# Shaping a minibinder against a TIGR02646 family protein

The surface this binder covers is a stretch of helices, loops and strand where aromatic and aliphatic side chains lie among lysines and glutamates. It belongs to a TIGR02646 family protein from Sphingobacteriaceae, and the sequence shown may be just one domain. The 92-residue minibinder meets it with two helices and three strands.

Target sequence: MVNCNYAAIDEYQLFLDITAEKQAAAQRVLNRLAPRVQTAYQTYLTDFPALCLQPGSLFAADRPKYRKTLKGCYGSPTRSFKQFKQNYSGRQHPAIQELCPYCMLETGWTLDHYVGQTAFPEYAILTKNLVPCCFKCNLQKNETWREQGEKVFINFYDDTFLQHRFLDARLVIQGNIPLLRYQLIQPGAISHDEFALIQRHFDALGLLDKYNKKVHNRLSTEISAIRKSIARGKSDAAIAEDLLDRYDSHVNQYGPNHWETLVYLTLANHAPQVRALPIP

Starting binder: SLEEKLDKLMEIARRIPRRFPDAEFYLYREDGNQKLTVVYNDKEFRYDPKNDKIETKGFDEDDEEQKELLKLAKELAEVLKKYVEERERRRR

In silico complex, binder last:
């Protein structure tokens, strides 16, 4: 998993630009709400922990049409918002330009509202609240973002512990068939609370099971390549060194917590066990 | 299962950018209703699962390419409806 790059912009100015592009009736409502939107943006951008503890939206008691008008800034996008969305990929790490940061399995063709837009319509077009996301993760996360004042999902703009490896894989041999099984580990650089957030994220999306299923083809390909190296007379140490070099290269692209990256690390640690497998 | 429907959604969704690379997807929730909008140039497809209602704008019924996009968007909407209905049933 890899952080998203947030390009700091004047979010309130973007809200005002979008407001000016709406039809007159919506524009009047949005102008009326604008000072409170500015206040809501300040809390989100400068004191997100306070937002986690906030009982509800600043707009929870407002008329339904006002809340609907705020959400309509996303649901009926204007030119300024479409321009933001078109420019998004240029701000991101190359690995995320193609992949959903929540799972790293599917292409991120949607934008997720990190803080759900139904309960918190004020954040519907706040760009720091918009994370590239695949259909599956977007629908599975739904409106969920907190439980009991704590985040449920990693915030890819703010949570900086993703450089530390917390994903691990074990080689398991069942009936002469090699499999990988993914698990979470807590390195010393990750606090207990940070690790609990990682666990909630993985549990909410069922990621360990998804990775256990996804890895089959990659694992088969890499074991076949190791068998060819064995046939050419390479030692276990030479094979492990080649795999660690590929692991290091993969970490540079996808970070240390990518399911595919761990294929190379795990096989490097198990070259003798791969050598001992029966030839089909 | 919910996971099988999500997998089907992704299968259909992948086909849209292959043919229409500038297509955009918007997942939008209003009044407890998981809406979908697909945008391609000046064309919009909107789906309301709760009311099973499709609204379109800017499509030319005589254009074969635009008919293909509309067909794919309708397939996506059909699976989205089934997913939302099952998700709501399990929450009760």
């Amino acid at each position: 998993m890899v952080n998203c790059n947030y390009a700091a912009i004047d979010e309130y100015q973007l809200f005002l630009d979008i407001t000016a592009e709406k039809q007159a009736a919506a524009q009047r409502v949005l102008n009326r709400l604008a000072p409170r939107v500015q206040t809501a943006y300040q809390t989100y951008l400068t004191d997100f922990p306070a937002l986690c503890l906030q009982p509800g939206s600043l707009f929870a008691a407002d008329r339904p049409k006002y809340r609907k008008t705020l959400k309509g800034c996303y649901g009926s996008p204007t030119r300024s918002f479409k321009q933001f969305k078109q420019n998004y990929s240029g701000r991101q790490h190359p690995a995320i330009q193609e992949l959903c940061p929540y799972c790293m399995l599917e292409t991120g063709w949607t934008l997720d509202h990190y803080v759900g837009q139904t309960a918190f319509p004020e954040y519907a077009i706040l760009t720091k609240n918009l994370v590239p996301c695949c259909f599956k993760c977007n629908l599975q996360k739904n409106e969920t973002w907190r439980e009991q004042g704590e985040k449920v999902f990693i915030n890819f703009y703010d949570d900086t512990f993703l450089q530390h490896r917390f994903l691990d894989a074990r080689l398991v041999i069942q009936g002469n068939i090699p499999l990988l099984r993914y698990q979470l580990i807590q390195p010393g650089a990750i606090s207990h609370d940070e690790f609990a957030l990682i666990q909630r994220h993985f549990d909410a999306l069922g990621l360990l099971d998804k990775y256990n299923k996804k890895v089959h083809n990659r694992l088969s390909t890499e074991i076949s390549a190791i068998r060819k190296s064995i046939a050419r007379g390479k030692s276990d140490a030479a094979i492990a060194e080649d795999l660690l070099d590929r692991y290091d290269s993969h970490v540079n692209q996808y970070g240390p917590n990518h399911w595919e990256t761990l294929v190379y690390l795990t096989l490097a640690n198990h070259a003798p066990q791969v050598r001992a497998l029966p030839i089909p | 299962s919910l996971e099988e429907k999500l997998d089907k959604l992704m299968e259909i969704a992948r086909r849209i950018p292959r043919r229409f690379p500038d297509a955009e997807f918007y997942l939008y929730r209003e009044d407890g209703n998981q809406k979908l909008t697909v945008v391609y140039n000046d064309k919009e497809f909107r789906y309301d699962p709760k009311n099973d209602k499709i609204e379109t704008k800017g499509f030319d019924e005589d254009d074969e390419e635009q008919k293909e996009l509309l067909k794919l968007a309708k397939e996506l909407a059909e699976v989205l409806k089934k997913y939302v209905e099952e998700r709501e049933r399990r929450r009760r």

All structures and outcomes here are computed, and none has been tested by experiment. Each round alters the running best, initially the starting binder, and is compared with it.

## The first strand and the helices

Q: I'm tempted to drop Arg29Asn from the panel. Would that mean missing a better binder?

A: No, predicted binding declines. In the binder's first strand, Arg29 hydrogen-bonds to target Asn142 and rests against Glu143. Asparagine still reaches both and adds hydrogen bonds to target Thr118 and Asn138, but binder Phe25 loses its backbone bond to target Lys85. Local gains apparently need not improve the whole interface.

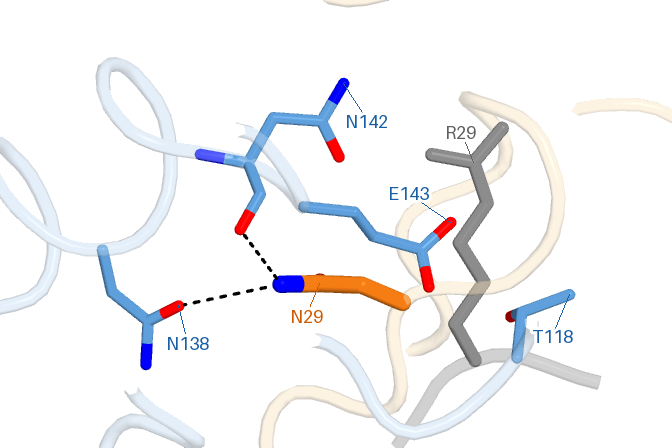
Arg29Asn, with the old side chain in gray, the new one in orange, and target Thr118, Asn138, Asn142 and Glu143 in blue. The close-ups each come from a single predicted structure, whose polar contacts are dashed; the description keeps to bonds found in a majority of the models.

Q: What does Arg14Leu do to target engagement?

A: Engagement is predicted to be far weaker. Arg14, in the binder's first helix, forms a salt bridge with target Glu106 and lies against Trp109. Leucine keeps the tryptophan contact but cannot pair with the acid, and binder Met10 and Ala13 lose some packing too. Hydrophobic contact alone seems insufficient here.

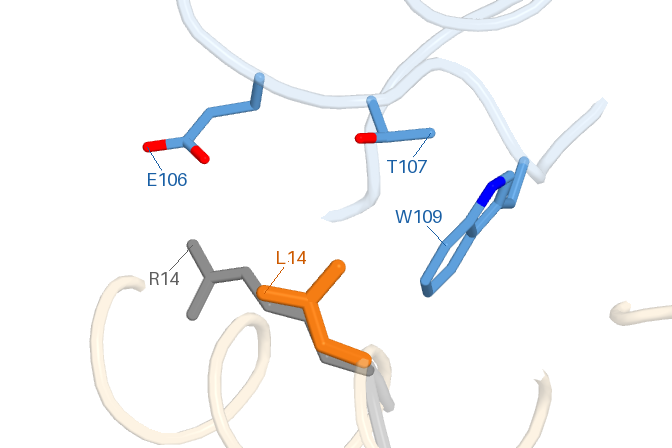
Arg14Leu beside target Glu106, Thr107 and Trp109.

Q: Is Arg29Glu a poorer binder than the running best?

A: Yes, it is modelled as poorer. Glutamate keeps the hydrogen bond to target Asn142 and gains a backbone bond to Thr118, but gives up the contact with Glu143. An acid plausibly suits that acidic neighbour less well than arginine does.

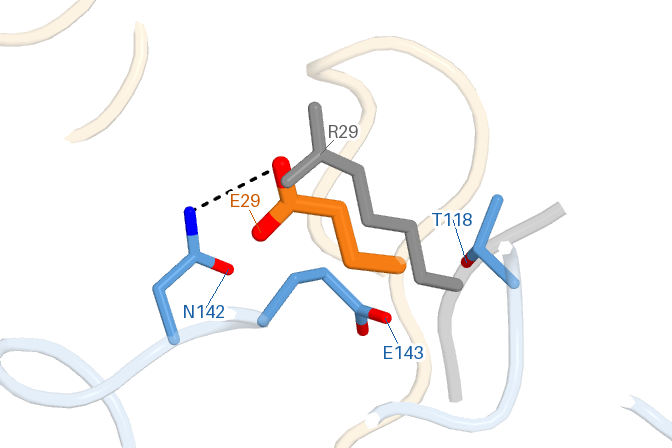
Arg29Glu with target Thr118, Asn142 and Glu143.

Q: How does Arg29Gln fare against the running best?

A: It fares worse in the prediction. Glutamine touches target Glu143 but loses the bond to Asn142, which binder Gln34 picks up. Binder Phe25 again loses its backbone bond. All three replacements fall short, suggesting that arginine's reach, charge or both matter.

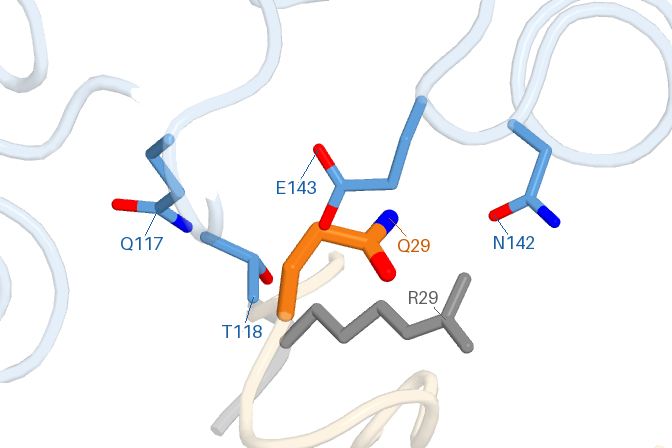
Arg29Gln with target Gln117, Thr118, Asn142 and Glu143.

Q: As we decide which designs to keep, should Arg87Ala bind worse than the running best?

A: Yes, it is expected to bind worse, so the starting binder stays. From the binder's second helix, Arg87 hydrogen-bonds to the backbone of target Leu139. Alanine makes no lasting contact, and binder Leu76 slips off target Phe135. A long hydrogen-bond donor may help seat this helix.

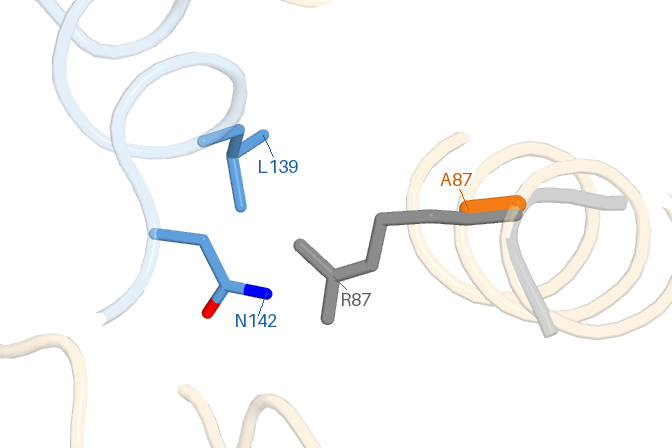
Arg87Ala with target Leu139 and Asn142.

Q: Is Glu24Gln beneficial, detrimental or neutral?

A: Beneficial, by prediction, and it is carried forward. Glu24, in the binder's first strand, leans on target Lys85 without forming a salt bridge. Glutamine keeps that contact and hydrogen-bonds to the backbone of target Lys82, a residue that binder Val39 now touches too. The amide can donate a hydrogen bond where the carboxylate cannot, which may explain the gain.

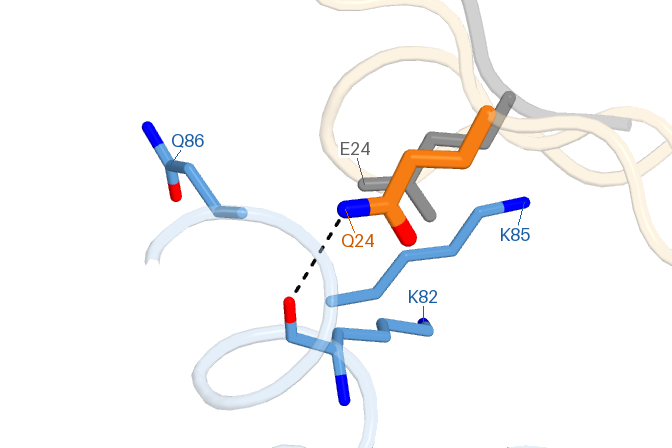
Glu24Gln beside target Lys82, Lys85 and Gln86.

## Along the first helix

Q: Would leaving Asp7Glu + Ala13Ser off the panel mean missing a better binder?

A: No, computed binding falls. At binder position 7, glutamate keeps the salt bridge to target Lys136 but comes close to the like-charged Glu106. Binder Ala13 touches target Trp109 and Phe135, whereas the more polar serine keeps only Phe135. Repulsion or poorer packing could be responsible, and the paired changes cannot be separated.

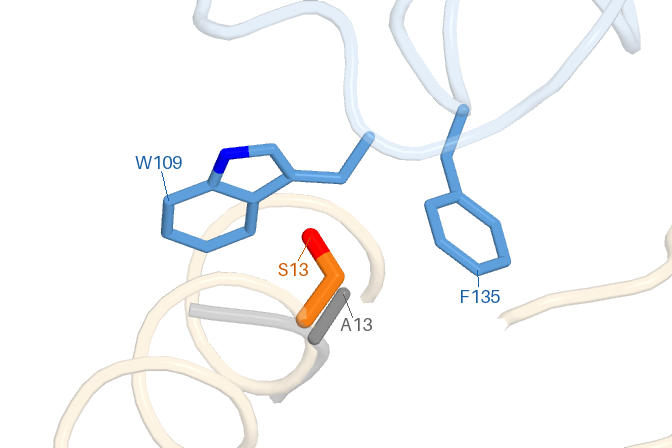
Ala13Ser beside target Trp109 and Phe135.

Q: What consequence should Leu6Gly have for target engagement?

A: Stronger engagement is predicted, and it joins Glu24Gln in the running best. Binder Leu6 lies against target Lys136, Leu139 and Gln140, while glycine only grazes Lys136. Elsewhere, binder Glu3 gains a salt bridge to target Lys210, and binder Arg29 a backbone bond to target Gln117. Lost packing does not explain a gain, though removing bulk may let the binder settle differently.

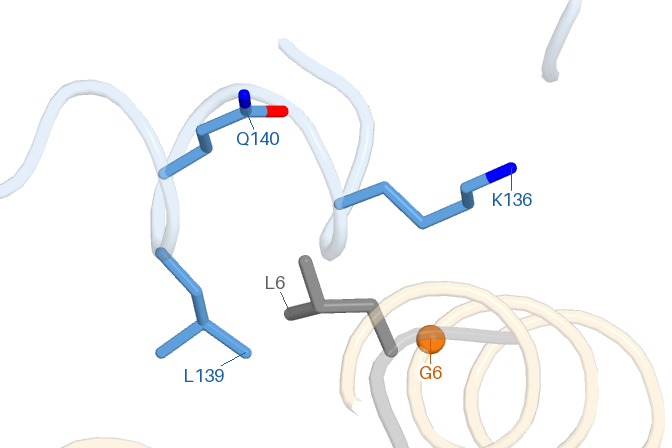
Leu6Gly with target Lys136, Leu139 and Gln140.

Q: Does Met10Glu make a poorer binder than the running best?

A: No, the two are modelled as equivalent, and methionine stays. Binder Met10 nestles among target Glu106, Thr107, Trp109, Cys134, Phe135 and Lys136. Glutamate packs less widely but hydrogen-bonds to Trp109 and the backbones of Phe135 and Lys136. Those bonds may offset the lost packing and the nearby negative charge of Glu106.

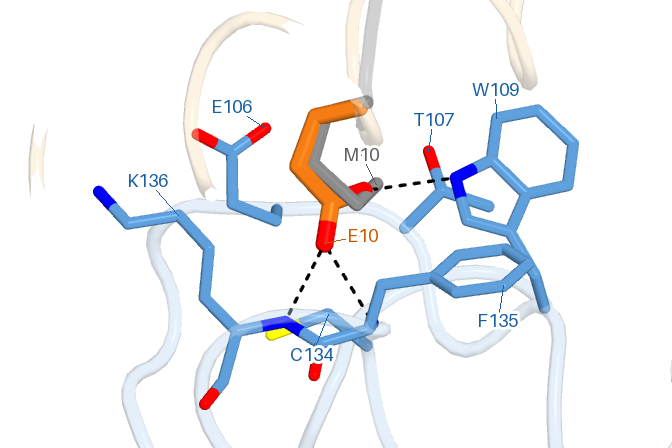
Met10Glu among target Glu106, Thr107, Trp109, Cys134, Phe135 and Lys136.

## The hydrophobic patch and the polar residues around it

Q: How does Asp31Gln + Leu76Trp compare with the running best?

A: It is predicted to fare far worse. Binder Asp31, in a loop, only brushes target Lys68 and Lys71, and glutamine only brushes Thr118. In the binder's second helix, tryptophan touches target Phe135 as leucine does. Contacts shift elsewhere, with binder Met10 leaving target Trp109 and binder Glu3 losing target Lys210. The bulky ring may displace the binder, but neither change is tested alone.

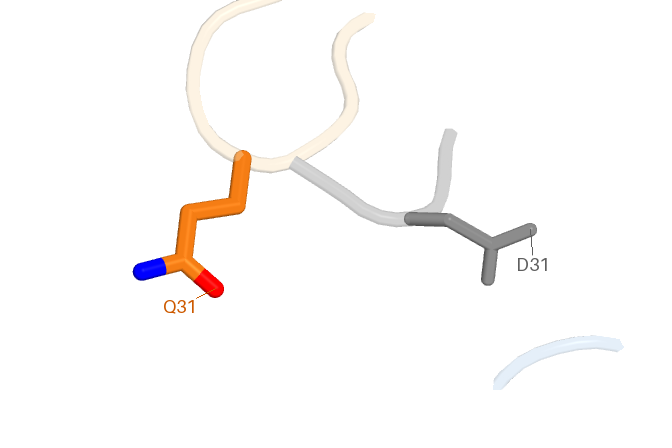
Asp31Gln, with the old binder laid onto the new pose and no target residue near enough to draw.

Q: In choosing designs to keep, should we expect Asp7Pro to bind worse than the running best?

A: Yes, predicted binding is far worse. Binder Asp7 forms a salt bridge with target Lys136, despite sitting near Glu106. Proline hardly reaches the lysine, and binder Glu3 loses its bridges to target Lys136 and Lys210. Besides removing a charge, proline lacks a backbone amide hydrogen and may distort the first helix.

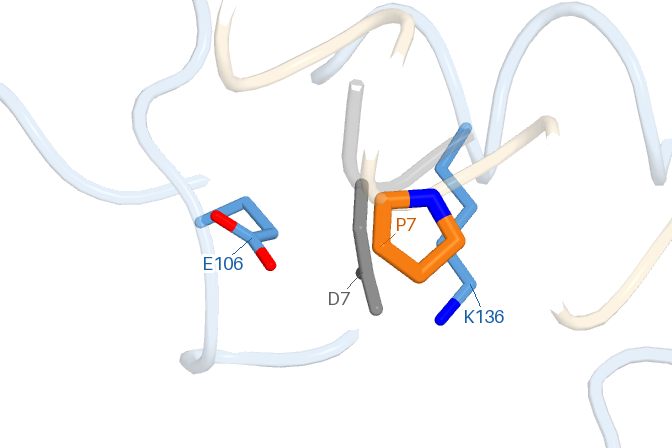
Asp7Pro with target Glu106 and Lys136.

Q: Which label fits Glu44Lys: beneficial, detrimental or neutral?

A: Strongly detrimental, as computed. Glu44, in the binder's third strand, forms a salt bridge with target Lys82. Lysine instead hydrogen-bonds to the backbone of target Gly75, and binder Gln24 loses its bond to Lys82. Reversing the charge probably undoes the pairing around that target lysine.

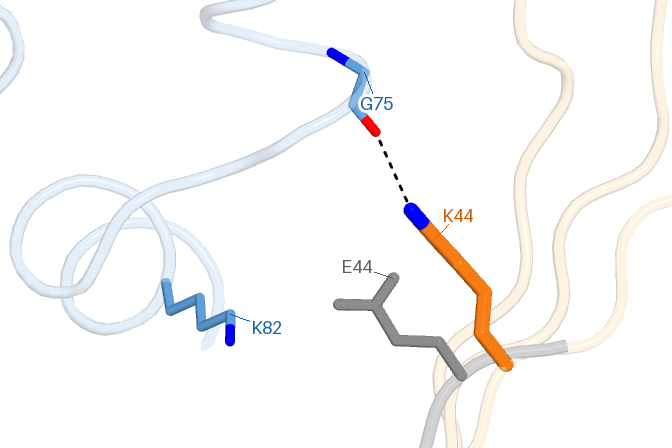
Glu44Lys with target Gly75 and Lys82.

Q: If I drop Arg87Lys from the panel, do I miss a better binder?

A: No, it is expected to bind about the same, so arginine remains. Lysine preserves the second helix's hydrogen bond to the backbone of target Leu139. Taken with the alanine round, this suggests that either long, positive donor will serve.

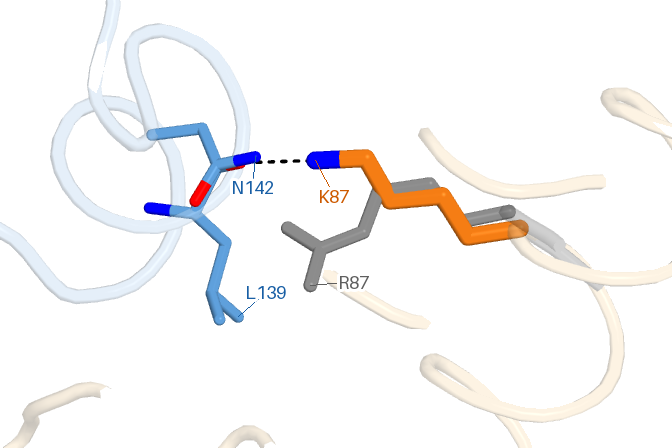
Arg87Lys with target Leu139 and Asn142.

Q: How should Asp31Leu affect target engagement?

A: Little difference is predicted, and aspartate stays. This binder loop residue scarcely meets the target, skimming Lys68 and Lys71 as aspartate, and Lys71 and Thr118 as leucine. Binder Gln24 and Val39 lose contacts with target Lys82 at no evident cost. The tolerance here hints, without proof, that Leu76Trp drives the earlier paired decline.

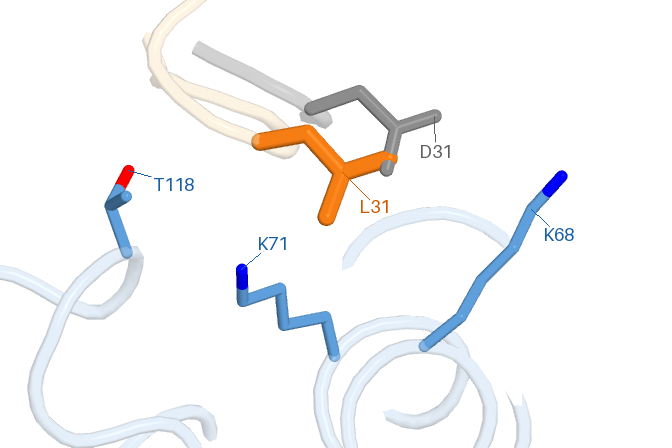
Asp31Leu with target Lys68, Lys71 and Thr118.

Q: Is Pro17Lys + Thr37Leu a poorer binder than the running best?

A: No, it is modelled as better, and both changes are kept. In the binder's first helix, lysine rests on target Trp109 as proline does, and may suit the helical backbone better. In the binder's second strand, Thr37 scarcely reaches target Gly75, whereas leucine settles against target Pro77. Binder Leu9 also gains contact with target Phe135, and binder Gln24 a hydrogen bond to target Gln86. Either change, or both, could supply the gain.

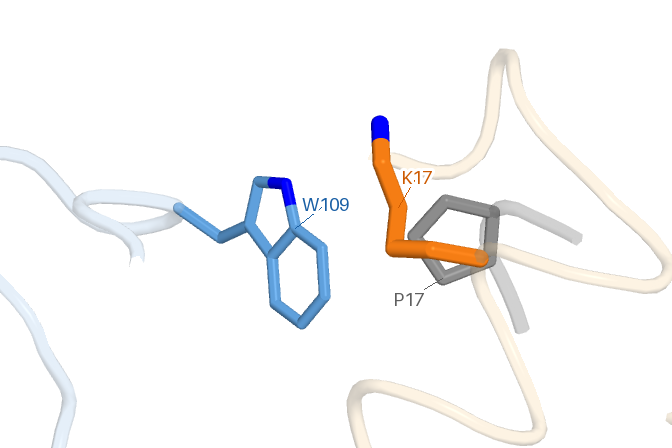
Pro17Lys beside target Trp109.

## The whole interface

The best design overall carries Leu6Gly + Pro17Lys + Glu24Gln + Thr37Leu. It is predicted to bind far better than the start, and its interface is modelled with confidence.

Final binder: SLEEKGDKLMEIARRIKRRFPDAQFYLYREDGNQKLLVVYNDKEFRYDPKNDKIETKGFDEDDEEQKELLKLAKELAEVLKKYVEERERRRR

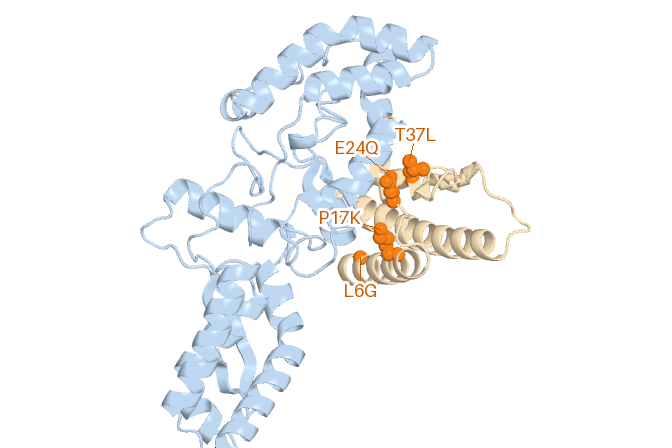
The final complex, with the target in pale blue, the binder in pale orange, and side chains that differ from the start as orange spheres.

The predictions favor a binder that covers target Trp109, Phe135 and Leu139 with nonpolar side chains, here chiefly Met10, Ala13, Phe25, Leu27, Leu76 and Leu80. Binder Tyr26 and Tyr28 extend that cover to target Tyr74. Several of these positions are never varied, so their roles are inferred from contacts alone.

Around this patch, the predictions favor matched charges: binder acids at 3 and 7 for target Lys136, an acid at 44 for target Lys82, and arginines at 14 and 29 for target Glu106 and Glu143. They also favor an amide at binder position 24, arginine or lysine at 87, glycine over leucine at 6, and lysine at 17 together with leucine at 37.

They disfavor removing or reversing those paired charges, placing proline at 7, or trimming position 87 to alanine. Asp7Glu + Ala13Ser and Asp31Gln + Leu76Trp are disfavored as pairs, which suggests caution with added polarity or bulk against the target's aromatic rings.